Student: The target is a bacterial PilT protein domain protein: MNLLLDTHVFLWAVENNPNLSPAARAAIQDGGNVVYVSAATAWEIAIKRAIGKLKTPEGDYLEELNLHRFTPLNITTEHALAVEALPPHHKDPFDRMLIAQAQEEHLTIITRDQRLSLYDTKIIET
The starting minibinder is: DEEEEDLTVEEYKDMEDDTADVLAEQAIKNPKEREFWMILYRIFMGDFRSIIKEAEGGGDDDDFEEELEEFEEALQ

Co-folded model of the target and the binder:
Amino acid sequence: MNLLLDTHVFLWAVENNPNLSPAARAAIQDGGNVVYVSAATAWEIAIKRAIGKLKTPEGDYLEELNLHRFTPLNITTEHALAVEALPPHHKDPFDRMLIAQAQEEHLTIITRDQRLSLYDTKIIET
Amino acid sequence: DEEEEDLTVEEYKDMEDDTADVLAEQAIKNPKEREFWMILYRIFMGDFRSIIKEAEGGGDDDDFEEELEEFEEALQ
């Protein structure tokens, strides 16, 4: 499978947080799967730190990707334009970008947010 | 509170302001990629304004397109 982590799932994975379900953890650790982390997640983390909403110690984002064998996923013009076509089931701009990327790249999103299942994309709920 | 959908209106406004600053800086620093950064600006800022307008009772704010035009002119 080709997996896309939402921002909370990425953070739980790098922290070994028990909020990450055993099934989601097994999927992330399966060597037959490719695990992507979007530039949108890097951006969301940076902004939340800047406004004081994210309190975890700062780590080197790129080192964490490398340590966990996560593949960075760039945002393309095609991804950005696809966001405008999304139905308004979910309003968060970072999540909407992840949904658009998953549809364009045929990825399965790992998320706790059930509202993402309203879109035409595969999810693994955690 | 660890999730973005639980953010207050004021927190969304802070994220909107920071996002606007970051995207503006990227467009200025990368003139060959200005069109890409302007598309991202329109997408993210439009979505932030939609959230903020809904939370504030759907206030009428037609300034967004004018703000985009002013930003584009500043890059020239």
Where do they meet?

Tutor: The binder's first helix lies against target W43, I47, I51 and K53. Its second runs from target I75 past V83 and E84 to K91, P93, F94 and R96, and its acidic N-terminal loop reaches target H8. Nothing here is measured: all structures and outcomes come from a prediction model. Mutations are always the binder's, and only a design that improves on the parent sequence replaces it.

Student: Is D1S predicted to bind more or less avidly than the start?

Tutor: More avidly, so it becomes the parent sequence. The aspartate has no steady contact, whereas serine hydrogen-bonds to target D6, packs on H8 and bonds through its backbone to D95. Shedding a negative charge probably eases the approach to those aspartates.

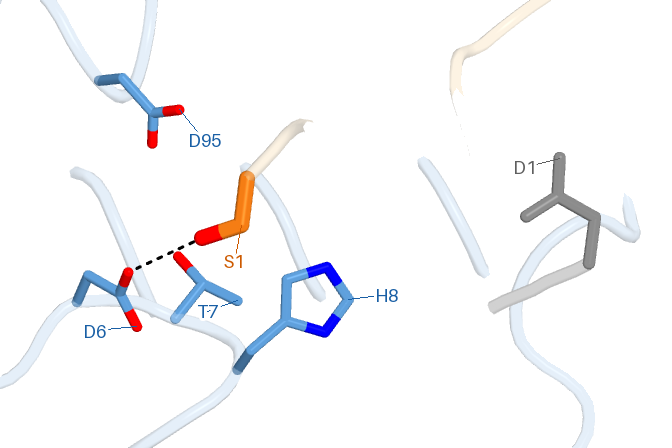
D1S near target D6, H8 and D95, with the old side chain gray, the new orange and target residues blue. These views use one predicted model apiece and draw its polar contacts as dashes; the text follows the consensus of the predictions, so the two can differ.

Student: Up, down or flat: predicted binding after E2A with E54Y?

Tutor: Far down, with no reliable pose. Binder E2 only grazes target D95 and D113, while E54, on the second helix, forms a salt bridge with target K91. Tyrosine cannot supply that charge, though the pair hides which mutation matters.

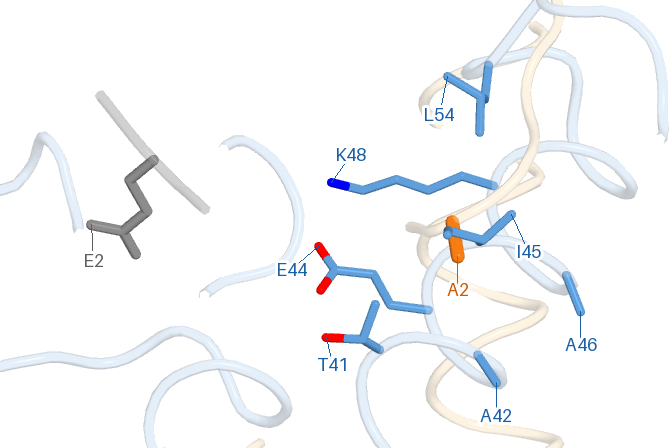
E2A overlaid on the earlier pose, near target E44, K48 and L54.

Student: What is the expected outcome of I43L?

Tutor: Likely much impaired, with no convincing placement. The isoleucine rests against target A80, V83 and E84. Leucine is equally hydrophobic but branches farther from the backbone, so shape may matter here.

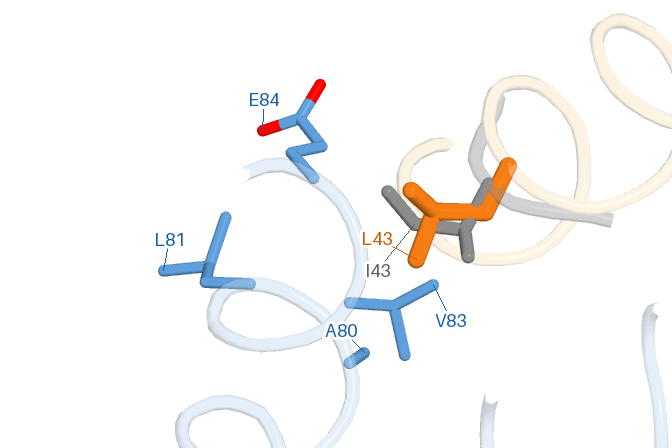
I43L overlaid on the earlier pose, beside target A80, V83 and E84.

Student: Should S1H, E4W, D6W and F36H bind more or less avidly?

Tutor: Far less avidly, in a prediction that settles on no pose. In the parent sequence, S1 and E4 touch target H8, D6 brushes target K53, and F36 covers target I75, T76 and T77. A bulkier loop or a more polar ring at 36 could each be responsible.

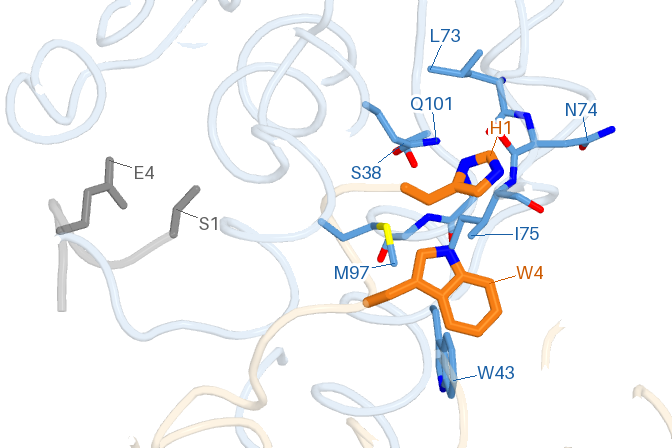
E4W and S1H overlaid on the earlier pose, near target W43, I75 and M97.

Student: Up, down or flat for T19V?

Tutor: Up in the prediction, and it is kept. Both residues pack on target W43, but valine replaces a hydroxyl with a methyl, which plausibly suits the aromatic ring better. Elsewhere, binder D47 gains packing on target R96 and S1 leaves target H8.

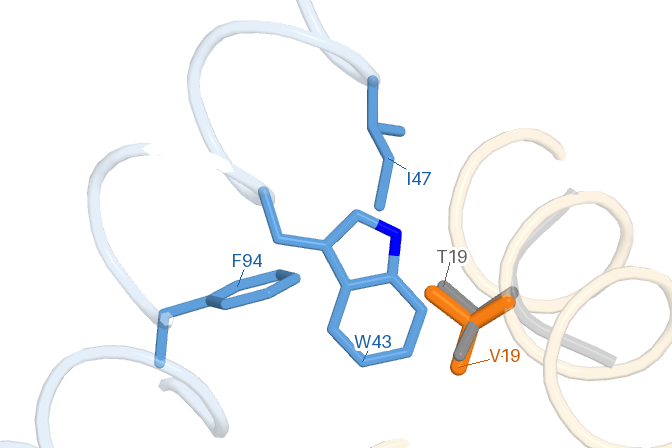
T19V beside target W43, I47 and F94.

Student: What is expected of L7F, E11P, L23F and F36L?

Tutor: Likely severe impairment, with no dependable pose. The original side chains meet the target widely: L7 at K48 and K53, E11 at K53, L23 at W43, and F36 at I75 to T77. Proline removes a salt bridge and may distort the first helix, but no mutation is isolated.

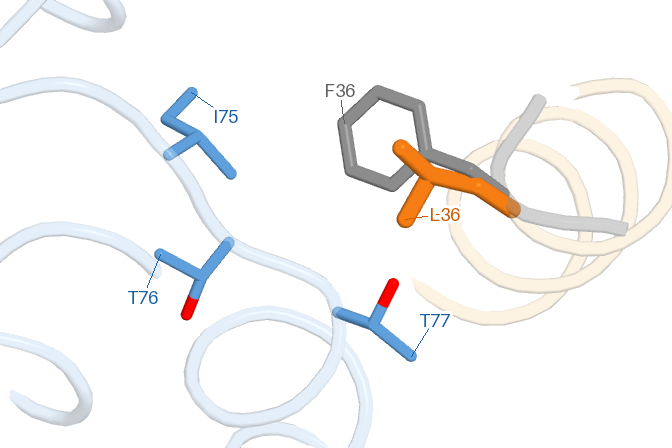
F36L overlaid on the earlier pose, beside target I75, T76 and T77.

Student: Is D6Q predicted to bind more or less avidly?

Tutor: About equally, so D6 stays. Either loop residue only skims target K53. An unfavorable approach of binder E2 to target D113 disappears, without evident benefit.

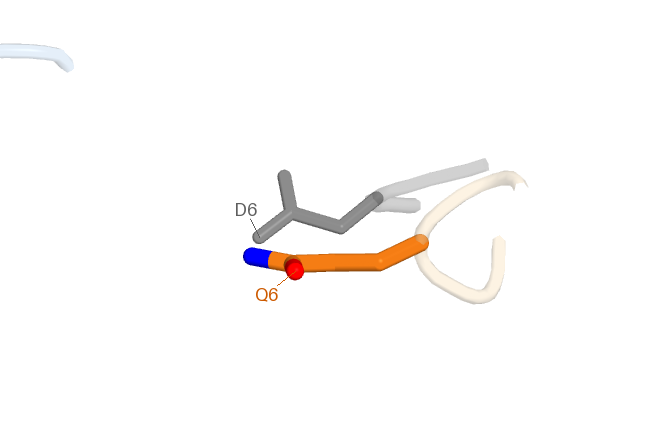
D6Q, with no target residue close enough to draw.

Student: Up, down or flat after L7M, D14N, F36N and D47M?

Tutor: Predicted far down, with the placement unresolved. Binder L7 and F36 provide the packing just described, D14 grazes target I51, and D47 pairs with target R96. Losing that salt bridge or the aromatic ring could be costly, but these effects cannot be separated.

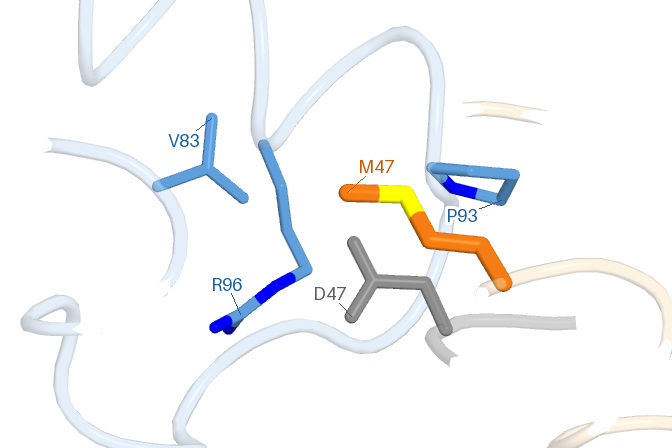
D47M near target V83, P93 and R96.

Student: What is the expected outcome of E2A with E11D?

Tutor: Likely improved, and both carry forward. Binder E2 sits near the like charge of target D113, whereas alanine packs on target L11 and bonds through its backbone to E15. Binder D11 keeps the salt bridge to target K53 and adds packing on I51. The loop also gains hydrogen bonds, from E3 to the target K55 backbone and from E4 to target H8. This makes E54Y the likelier cause of the earlier drop, although the parent sequence differs.

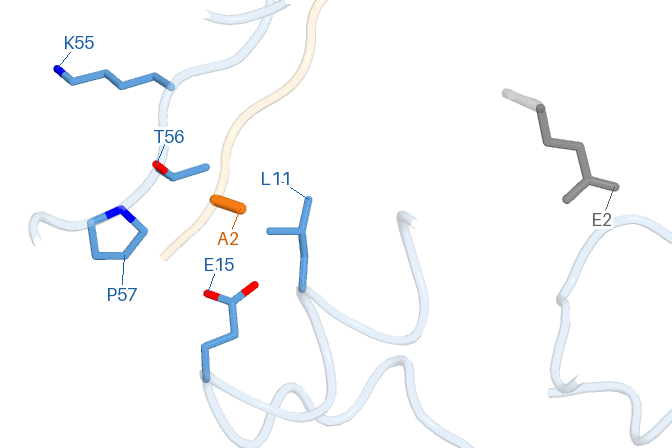
E2A near target L11, E15, K55 and T56.

Student: Should I28L bind more or less avidly?

Tutor: About equally, by prediction, so it is dropped. Neither residue at this first-helix position steadily touches the target.

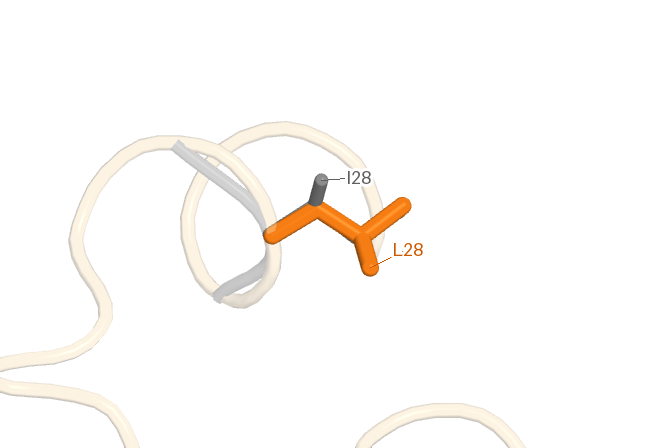
I28L, with no target residue close enough to draw.

Student: Up, down or flat if A2E restores the glutamate?

Tutor: Predicted down. Position 2 trades target L11 and E15 for H8 and a salt bridge with R112. Meanwhile binder E3 loses its bond to target K55, and E4 its bonds to target H8 and K48. Alanine apparently allows a loop arrangement worth more than the new charge pair.

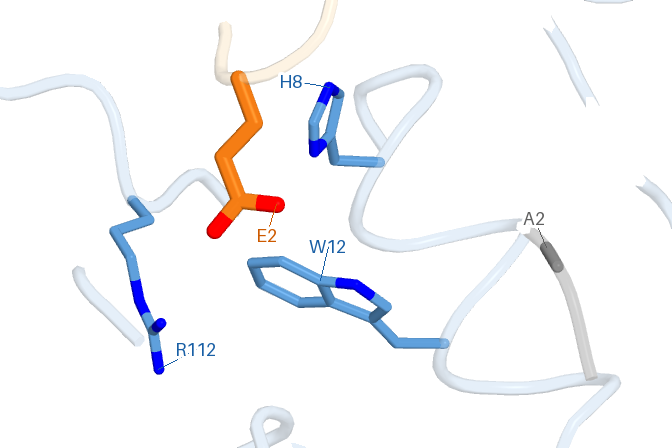
A2E near target H8, W12 and R112.

Student: What is expected of S1N, E4D, E5D and F44I?

Tutor: Likely impaired. Position 1 loses its faint contacts. The shorter D4 gives up target H8, L54 and K48, and D5 swaps its hold on target K53 for a backbone bond to K48. On the second helix, F44 spans target W43, P93, F94 and M97, but isoleucine reaches only W43. Lost reach in either region could explain the result.

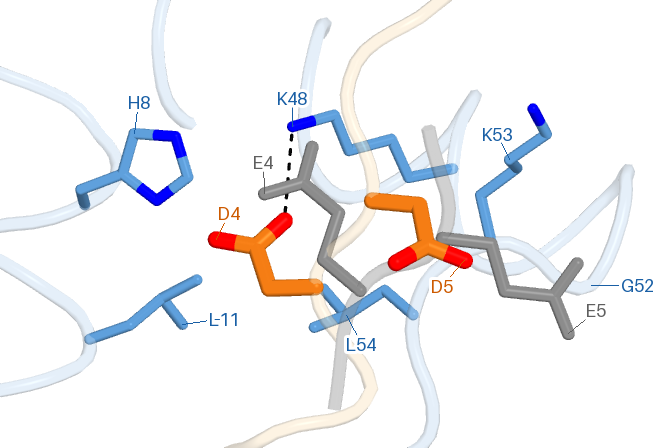
E4D and E5D near target H8, K48, K53 and L54.

Student: Is E5K predicted to bind more or less avidly?

Tutor: About equally. Reversing the charge removes the salt bridge to target K53, but the packing and backbone-to-backbone hydrogen bond with that lysine survive.

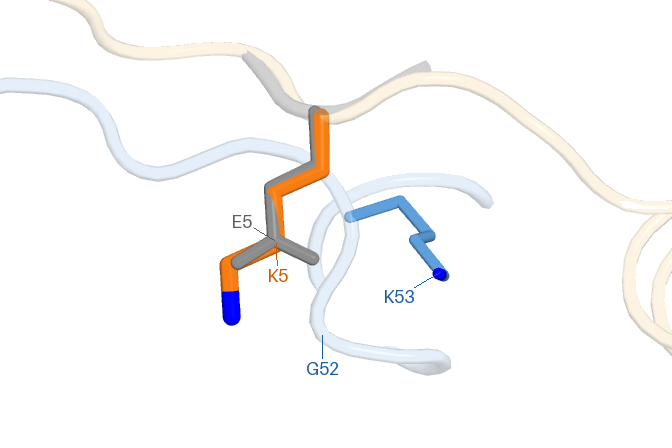
E5K beside target G52 and K53.

Student: And E5A: up, down or flat?

Tutor: Flat in the prediction, so E5 stays. Alanine preserves the same packing and backbone bond with target K53, suggesting that the main chain matters more here than the charge.

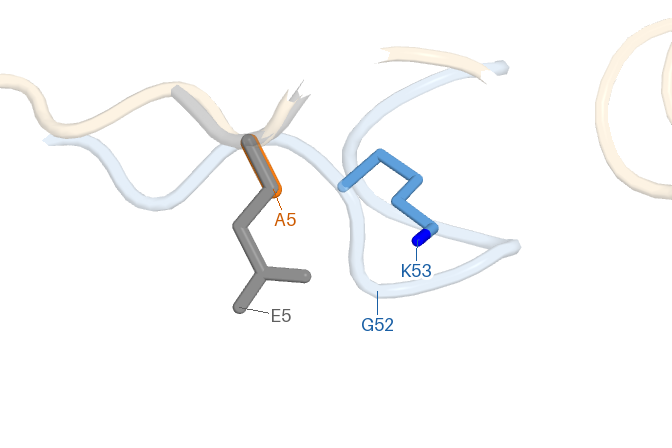
E5A beside target G52 and K53.

Student: What is the expected outcome of I51L?

Tutor: Likely improved, and it joins the parent sequence. Both side chains pack on target K91, while binder S50 gains a hydrogen bond to that lysine and L7 loses target K48. Leucine may seat the second helix better, though the contacts explain this only partly.

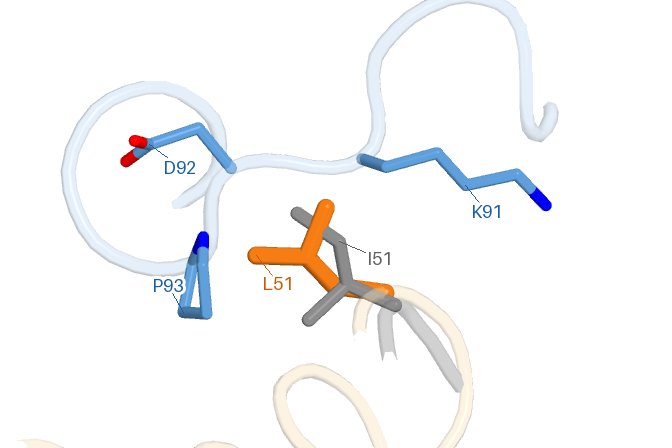
I51L near target K91, D92 and P93.

Student: Should D47S with E54L bind more or less avidly?

Tutor: Far less avidly, by prediction. Serine still touches target P93 but loses the packing and salt bridge with R96, while leucine packs on target K91 as the glutamate does. The broken bridge is the visible suspect, but both mutations remove acids facing a basic patch.

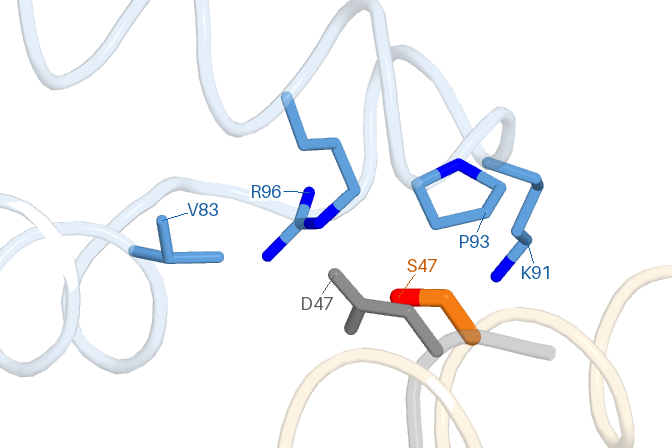
D47S near target K91, P93 and R96.

Student: Up, down or flat after F36M with I43V?

Tutor: Predicted down. Methionine retains only target T77, losing I75 and T76. Valine keeps target V83 and E84 but relinquishes A80, which binder I39 and L40 now touch. Either loss could contribute.

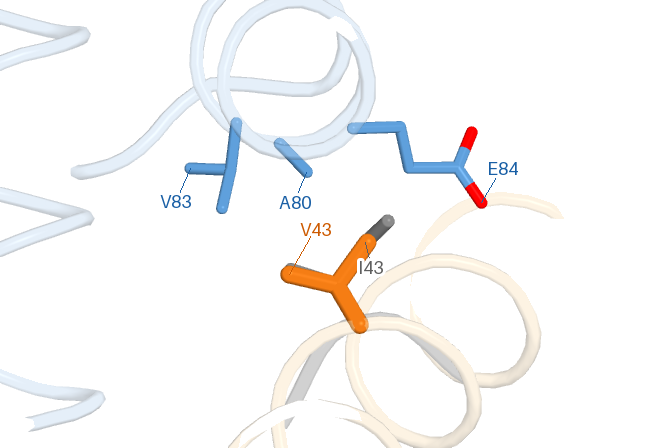
I43V beside target A80, V83 and E84.

Student: What is expected of D18L, V22Q, I43V and F44M?

Tutor: Likely improved, and all are kept. Binder D18 only grazes target I47 and I51, whereas leucine packs on I47, as V19 now does too. Glutamine 22 replaces packing on target W43 with a hydrogen bond, and binder L40 also meets that ring. Binder V43 again gives up target A80, and M44 holds target W43, P93 and F94 without M97. None earns individual credit, but valine's presence here points to F36M in the previous decline.

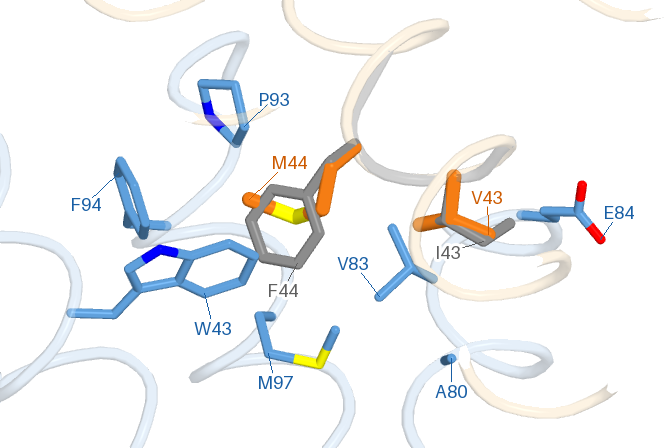
F44M and I43V near target W43, V83, E84, P93 and F94.

Student: Which design is best overall?

Tutor: That last one, predicted to be far better than the start, with a confidently modelled interface. It carries D1S, E2A, E11D, D18L, T19V, V22Q, I43V, F44M and I51L: SAEEEDLTVEDYKDMEDLVADQLAEQAIKNPKEREFWMILYRVMMGDFRSLIKEAEGGGDDDDFEEELEEFEEALQ

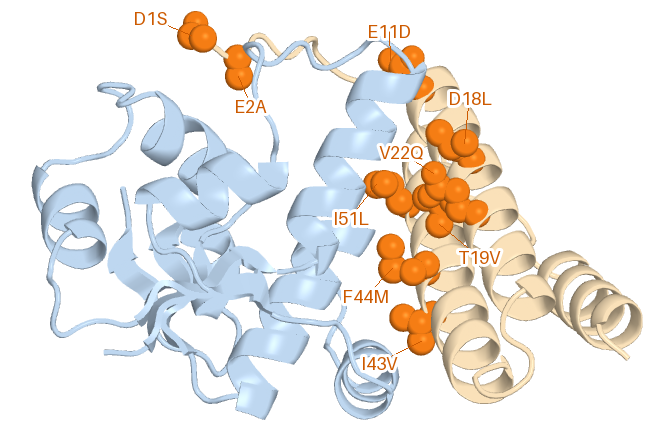
The final complex, with the target pale blue, the binder pale orange and side chains that differ from the start as orange spheres.

Student: So what does this target want from a binder?

Tutor: The predictions favor hydrophobic cover for target W43, I47, P93 and F94, supplied by binder M15, L18, V19, L23, F48 and a long residue such as methionine at 44. They favor leucine at 51 against target K91, and isoleucine or valine at 43, where leucine fares badly. Acids at binder 4, 11 and 47 complement target K48, K53 and R96. Small, uncharged residues suit binder positions 1 and 2, while position 5 seems to work through its backbone.

Avoid restoring acids at the loop's tip. It also looks prudent to keep binder F36, D47 and E54: every design replacing one is predicted to bind worse, although each also carries other mutations.